Student: The target is a DUF1540 domain-containing protein from Eubacteriales, possibly just one domain of it: MIKSNLNCIVSSCAYNNDGYCYASHIKINGYDAINSKDTNCETYVKGSFESLSSKSDEVITNSQNISCSAKNCTYNFYGGCNADHVLISTRDSKCDTFRIKN

The starting design is an 80-residue minibinder: SLKSKKELDILIIKAIKEGKILKEEAKGFPDLSKHVKYLMINIRNLKKVNKKGDDPELANNYYDKVEGYKLEIRKLLAAQ

Predicted starting complex, target first:
């Protein structure tokens, strides 16, 4: 069962639990990005979900909880994201869904 | 104001429900269905952040997205 259209495989992030994000809001950097590696999740915090979960409300983050400065991304929508699915991946917490617009 | 924008939101969703965009036409316009869904999510989140009142930058981000989705929905409806 899909719980959110936002997935994150950065298991070192305190907000990550089972491939989902539990931050109330995330911010993606990359104002001048031309590919995914130029982006990163600014909300990343090293830690385990268990160390944080006693303080959070268990609301799963989705694409509409994204603030994104990557103005060159085709999915950037008024400072947010209108992609059908968003993946935050790799060791540097970059947005793998990024796609440069024409 | 956000108050007048709320009434516009209701009118947009009502227009879809009342068949101004037929189900068959909506199948050809997946962006419209997605935009309506995301509009509702951002309105809900804007209300939460405003009720809390402690993060004006986040409120502005949700507000900009709400206005953006309304604008794109109006454009799509006008193209009918």
């Amino acid at each position: 069962m899909i719980k959110s259209n936002l997935n994150c495989i950065v298991s070192s992030c305190a907000y990550n639990n089972d491939g989902y994000c539990y931050a109330s809001h995330i911010k993606i950097n990359g104002y001048d990005a031309i590919n995914s590696k130029d982006t990163n999740c600014e909300t990343y915090v090293k830690g385990s979900f268990e160390s944080l979960s006693s303080k959070s409300d268990e609301v799963i983050t989705n694409s509409q909880n994204i603030s994104c400065s990557a103005k060159n991304c085709t999915y950037n929508f008024y400072g947010g994201c209108n992609a059908d699915h968003v993946l935050i991946s790799t060791r540097d917490s970059k947005c793998d869904t990024f796609r440069i617009k024409n | 104001s956000l108050k007048s924008k709320k009434e516009l939101d209701i009118l947009i969703i009502k227009a879809i429900k009342e068949g101004k965009i037929l189900k068959e036409e909506a199948k050809g316009f997946p962006d419209l269905s997605k935009h309506v869904k995301y509009l509702m999510i951002n309105i809900r989140n804007l209300k939460k952040v405003n009720k809390k009142g402690d993060d004006p930058e986040l409120a502005n981000n949700y507000y900009d997205k709400v206005e953006g989705y309304k604008l794109e929905i109006r454009k799509l409806l006008a193209a009918q």

Where do they meet?

Tutor: Binder helices 2 and 3 lie against a largely polar site made mostly of loops. On helix 2, K34 reaches target N82 and D84, while Y38, I41 and N42 gather around target Q64. On helix 3, L58 rests on target H25, and N61, Y62 and K65 hydrogen-bond along the target's Q64 to S67 stretch. Binder Y69 and E72 lean on target F77. All structures and outcomes here are computed, not measured.

Student: With that design as the template, what does G68L+Y69T+E72Y do?

Tutor: It is predicted to weaken binding greatly. In the template, Y69 hydrogen-bonds to target Q64 and joins E72 against F77, while G68 only grazes F77 and Y78. The candidate cannot be placed with confidence. Threonine may be too short, or the new leucine and tyrosine may crowd the target's rings.

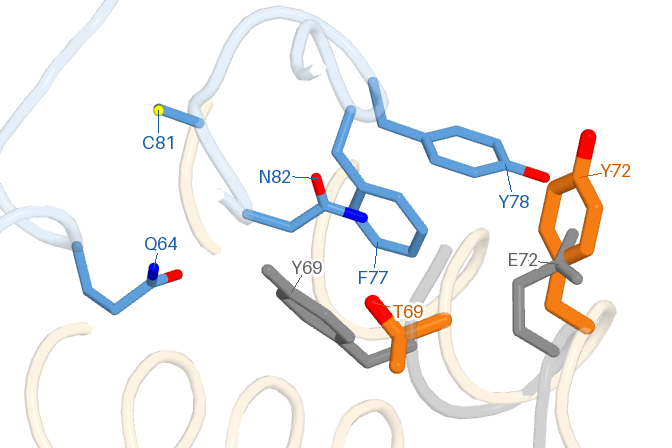
Y69T and E72Y are laid onto the template's pose near target Q64, F77 and Y78, with old side chains gray, new ones orange and target residues blue. In every panel, a dashed line is a polar contact in that particular model; the description keeps to bonds found in a majority of the models.

Student: What about K34H+D64W?

Tutor: Predicted binding weakens sharply. Binder K34 forms a salt bridge with target D84 and a hydrogen bond to the N82 backbone, and a shorter, mostly neutral histidine probably cannot do both. Binder D64 just brushes target Y78, where tryptophan adds much bulk. With no reliable pose, either swap could be responsible.

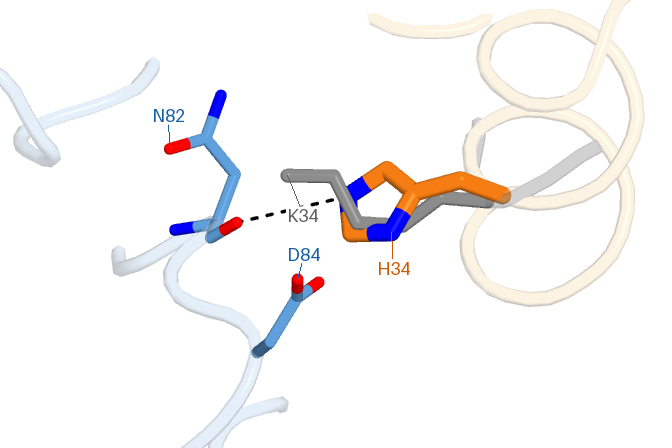
K34H is shown beside target N82 and D84.

Student: And K34I+Y38S+Y62E?

Tutor: This candidate is predicted to weaken binding severely, and its placement is uncertain. Besides K34's charge, it removes Y38, which lies against target Q64 and hydrogen-bonds to N5 and the A83 backbone. It also replaces Y62, a hydrogen-bond partner of target N65. The separate costs are unknown.

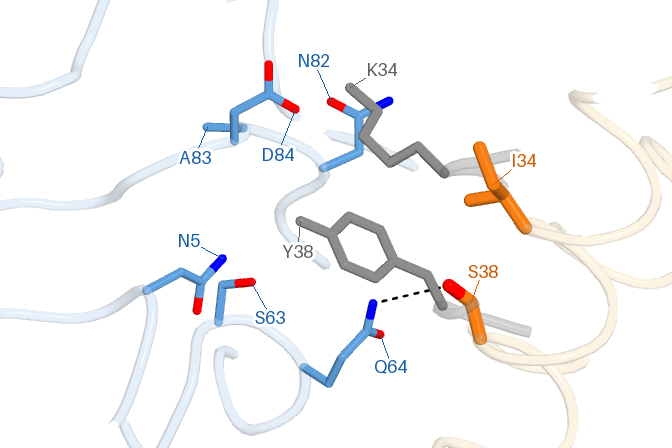
Y38S and K34I appear with target N5, Q64, N82, A83 and D84.

Student: How does I41L fare?

Tutor: It is predicted to strengthen binding and becomes the template. On helix 2, isoleucine sits against target Q64, whereas leucine makes only glancing contact, so the contacts don't explain the gain. Leucine generally suits a helix better than beta-branched isoleucine, which may help.

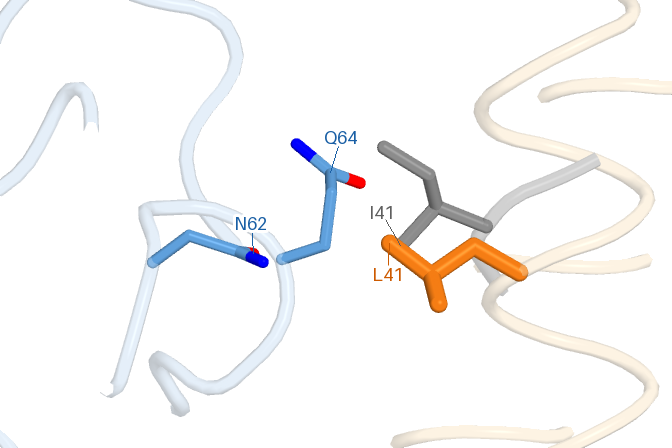
I41L is shown near target N62 and Q64.

Student: What happens with Y38Q+E72I?

Tutor: Modelled binding becomes far weaker, with no dependable pose. In the template, Y38 rests on target Q64 and E72 on target F77. Glutamine can hydrogen-bond but lacks tyrosine's broad face, and isoleucine puts a stiffer, branched shape beside F77. Either might disturb the fit.

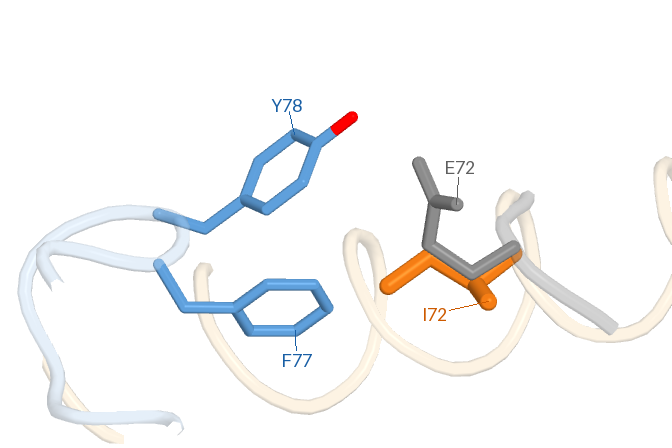
E72I is overlaid on the template's pose beside target F77 and Y78.

Student: What comes of L41V+N61Y+K65R?

Tutor: It is predicted to weaken binding markedly. V41 packs against target Q64. Y61 gives up asparagine's hydrogen bonds to target S67 and the G79 backbone, instead lying on H25 and S67 and bonding to the I66 backbone. R65 stays against target G80, but trades lysine's bonds to the Q64 and I66 backbone for bonds to Q64 itself and the F77 and C81 backbone. Binder K34 and Y62 gain contacts too. These plausible contacts don't account for the loss, and no one swap can be blamed.

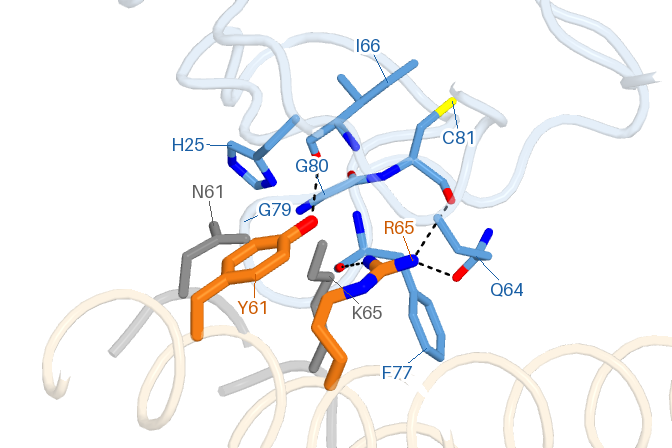
N61Y and K65R appear among target H25, Q64, I66, F77, G80 and C81.

Student: And H35P+Y38K+L41I?

Tutor: Binding is expected to weaken drastically, and no trustworthy pose emerges. H35 only skims target N82, but proline there could distort helix 2. Lysine also replaces the Y38 ring that lies on target Q64, and L41I undoes the earlier gain. All three may contribute.

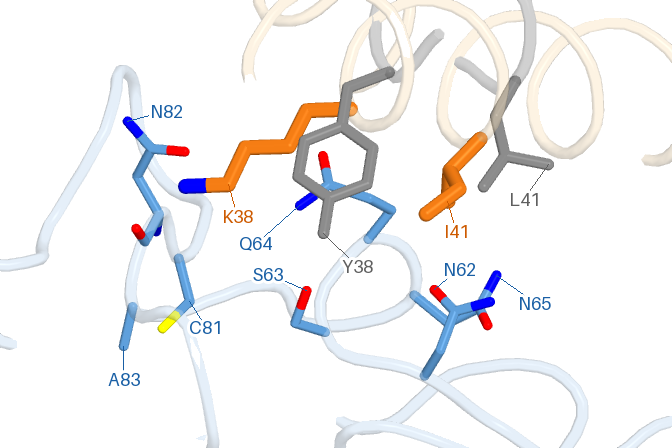
Y38K and L41I are laid onto the template's pose near target N62, Q64, N82 and A83.

Student: What does A15I+V49S+K65R do?

Tutor: It is predicted to strengthen binding, and all three swaps enter the template. Positions 15, on helix 1, and 49, on helix 2, have no lasting target contact before or after. R65 keeps lysine's contacts with target G80 and the I66 backbone and lets go of the Q64 backbone. It adds hydrogen bonds to S67 and the Y78 and G79 backbone, and lies against Y78.

Elsewhere, binder N61 loses its hold on target S67 and G79, Y38 gains contacts with N82 and A83, and N45 bonds to the Q64 backbone. Arginine's flat, donor-rich tip plausibly suits this loop, although its earlier appearance with L41V and N61Y suggests that its neighbors matter. This candidate alone cannot assign the credit.

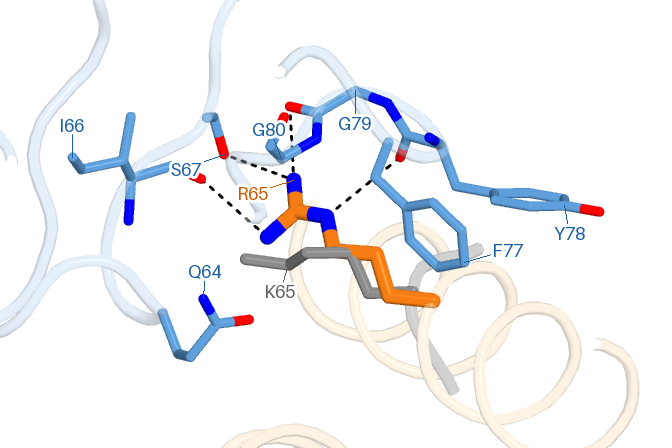
K65R is shown with target Q64, I66, S67, Y78, G79 and G80.

Student: How about R44K?

Tutor: Predicted binding is essentially unchanged, so the template keeps R44. Neither side chain at this helix 2 position holds a steady contact with the target, and both are positively charged.

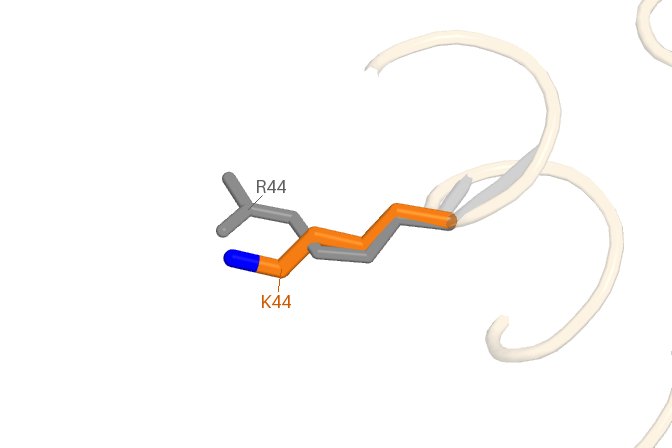
R44K is shown with no target residue close enough to draw.

Student: And Y38S+Y62S+Y69W?

Tutor: A large weakening of binding is predicted, with the pose left unresolved. Serine is probably too small to reproduce Y38's contacts with target N5, Q64, N82 and A83. Y62 by now only grazes the target, while Y69 rests on F77, where tryptophan may fit poorly. The effects cannot be separated.

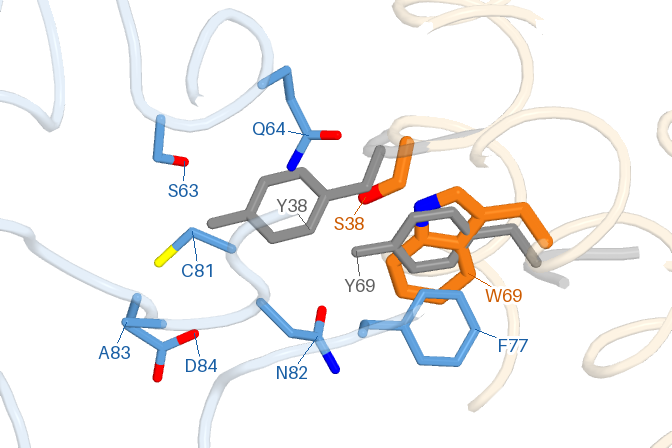
Y38S and Y69W appear near target Q64, F77, N82 and A83.

Student: What does A79S change?

Tutor: Binding is predicted to stay about the same, and the swap is not kept. Near the end of helix 3, neither alanine nor serine engages the target consistently.

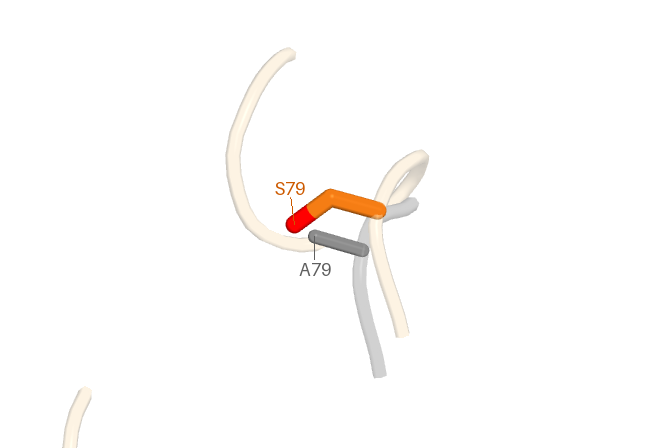
A79S is shown without any target residue in drawing range.

Student: What about Y38N?

Tutor: It is predicted to weaken binding greatly. Asparagine still touches target Q64, but loses the packing on N82 and the hydrogen bonds to N5 and the A83 backbone. Other contacts shift too: binder K34, N45 and R65 lose their bonds to target N82, Q64 and S67 respectively, and new contacts from N61 and R65 do not compensate. This lone swap suggests that polarity is not enough here, and that tyrosine's ring and reach help seat the whole interface.

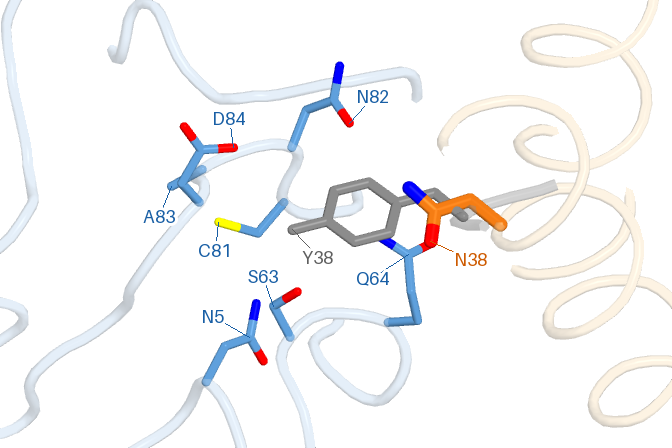
Y38N is shown among target N5, Q64, N82 and A83.

Student: How does K3F+V66A fare?

Tutor: Predicted binding strengthens, making this candidate the template. Neither binder position 3, in a loop, nor 66, on helix 3, has a steady target contact before or after. Binder Y69 does gain packing against target N82. A subtle change in how the helices settle is possible, but the contacts offer no direct explanation and don't say which swap matters.

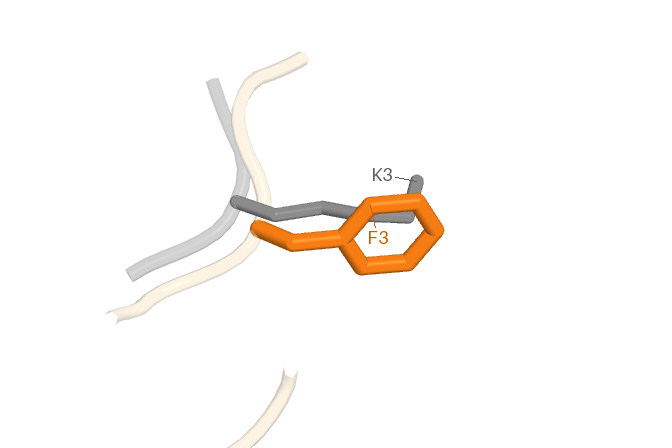
K3F is shown with no target residue near enough to include.

Student: And N45L+R65N+Y69W?

Tutor: Modelled binding weakens steeply, and the binder has no convincing placement. Leucine's side chain cannot make N45's hydrogen bonds to target N65 and the Q64 backbone. Asparagine probably falls short of R65's partners, target S67 and Y78 to G80, and tryptophan enlarges the ring that sits on F77 and N82. Any of these could be costly.

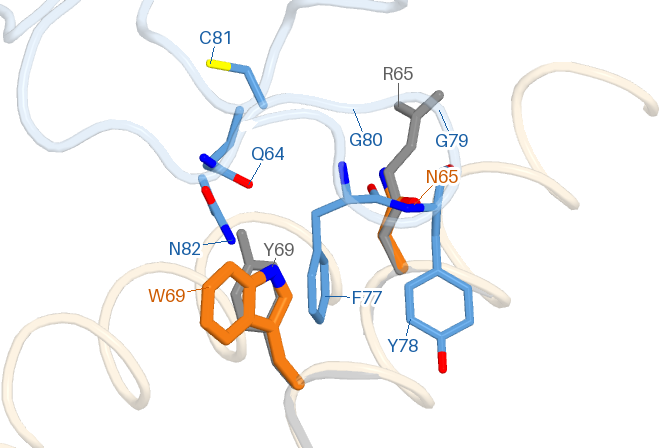
R65N and Y69W are overlaid on the template's pose near target F77, Y78, G79, G80 and N82.

Student: What comes of I13K+L41I+A78K?

Tutor: It is predicted to weaken binding. Binder positions 13 and 78 make no persistent target contact either way. Isoleucine at 41 packs against target Q64, as leucine does in this template, but N45, one helical turn away, loses its bonds to target Q64 and N65. That agrees with the earlier preference for leucine, though the new lysines may share the blame.

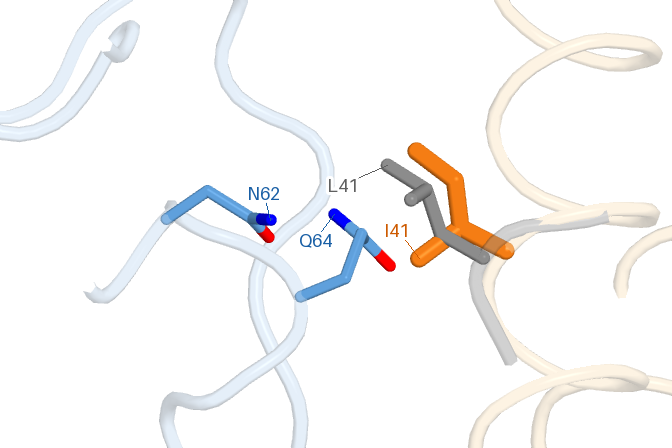
L41I appears beside target N62 and Q64.

Student: What does N45S+Y69F do?

Tutor: Binding is expected to weaken substantially, and the pose is unreliable. Serine may be too short for N45's bonds to target Q64 and N65. Phenylalanine keeps a ring that could lie on target F77 and N82, but lacks the hydroxyl. Both swaps look mild, and which matters more remains open.

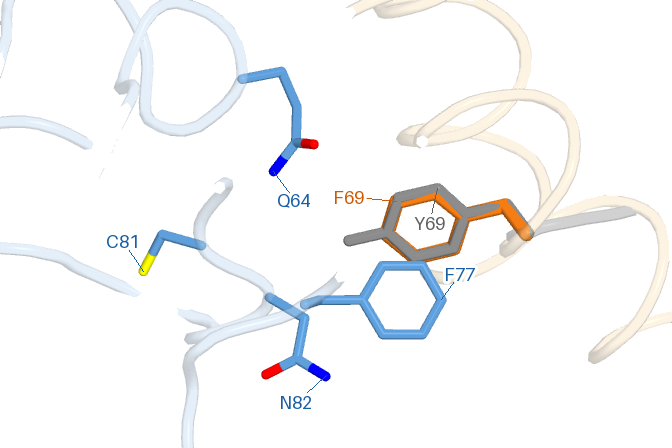
Y69F is laid onto the template's pose near target Q64, F77 and N82.

Student: And K34E+L58S+Y62H?

Tutor: This candidate is predicted to weaken binding severely, with no settled pose. Glutamate puts a negative charge where K34 pairs with target D84, so repulsion is likely. Serine also removes the hydrophobic side chain resting on target H25. Y62 only brushes target H25, Q64 and N65, but its swap cannot be ruled out.

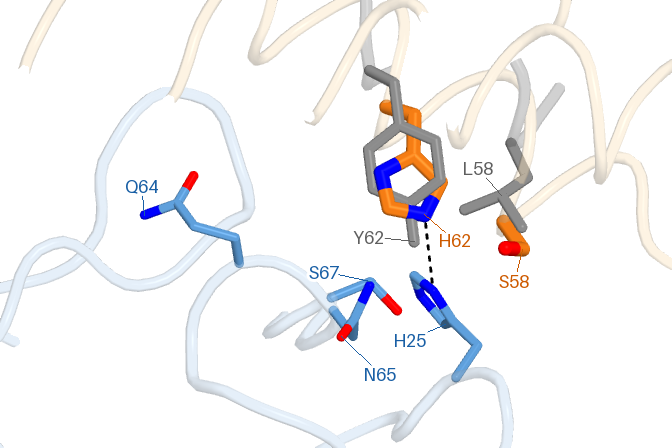
Y62H and L58S are shown with target H25, Q64, N65 and S67.

Student: How about R65K?

Tutor: Predicted binding weakens sharply. Lysine stays against target G80 and returns to the Q64 and I66 backbone, giving up arginine's bonds to S67, Y78 and G79 and its packing on Y78. Binder N61 recovers its old contacts, but K34 loses its bond to target N82, and Y38 loses N5 and N82. This swap isolates position 65. Since the charge is the same, arginine's shape and spread of hydrogen bonds appear to be what this template needs.

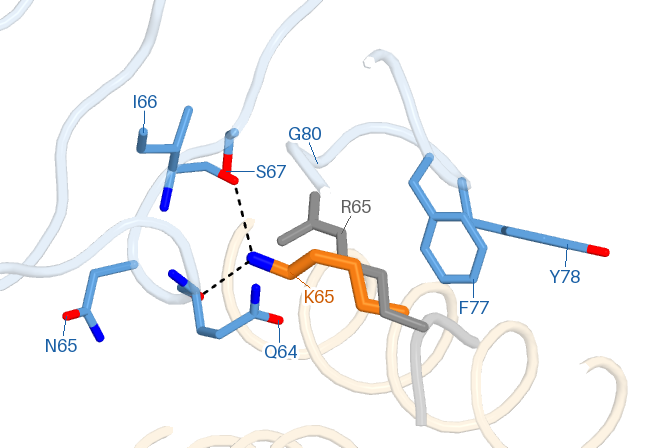
R65K appears among target Q64, I66, S67, Y78 and G80.

Student: What happens with K34I?

Tutor: It is predicted to weaken binding. The salt bridge to target D84 and the hydrogen bond to the N82 backbone both disappear, leaving isoleucine in faint contact with D84. That points to a preference for a long, positive side chain at this acidic spot.

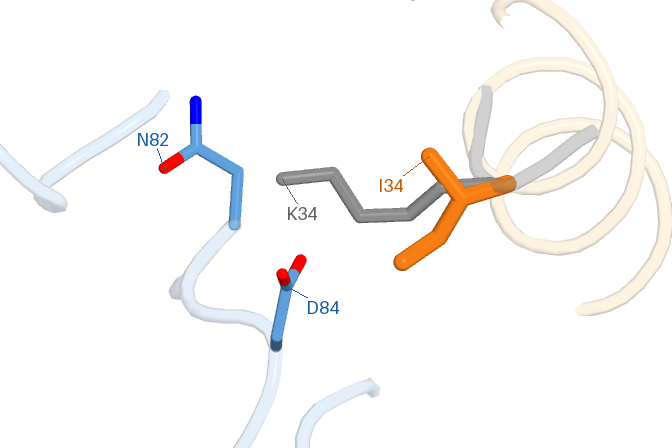
K34I is shown next to target N82 and D84.

Student: Which design is best overall?

Tutor: The template carrying K3F+A15I+I41L+V49S+K65R+V66A, which has a confidently modelled interface and is predicted to bind far more strongly than the start: SLFSKKELDILIIKIIKEGKILKEEAKGFPDLSKHVKYLMLNIRNLKKSNKKGDDPELANNYYDRAEGYKLEIRKLLAAQ

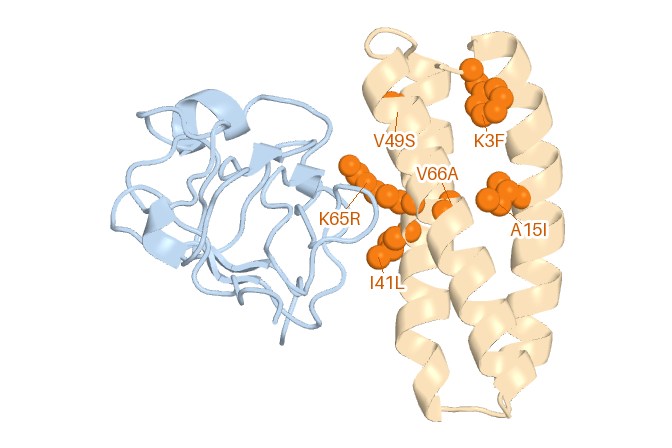
The whole final complex is shown with the target pale blue, the binder pale orange and side chains that differ from the start as orange spheres.

Student: So what does this target want from a binder?

Tutor: The predictions favor long side chains that hydrogen-bond to its loops, often to the backbone. Single swaps support four binder positions: lysine at 34 for target D84 and N82, tyrosine at 38 to span N5, Q64, N82 and A83, leucine over isoleucine at 41 beside Q64, and arginine at 65 for S67 and the Y78 to G80 loop.

Around these, the modelled interface uses the amides of N42 and N45 for target Q64 and N65, hydrophobic L58 on H25, and the Y69 ring on F77 and N82. None of those is swapped alone, so their individual importance is less certain.

The predictions argue against shortening Y38, removing K34's positive charge, or treating lysine as equivalent to R65. Proline in helix 2 and extra bulk along helix 3's contact face also fare poorly, though only in combined swaps. Away from the interface, some swaps leave predicted binding unchanged and others strengthen it, for reasons the contacts do not reveal.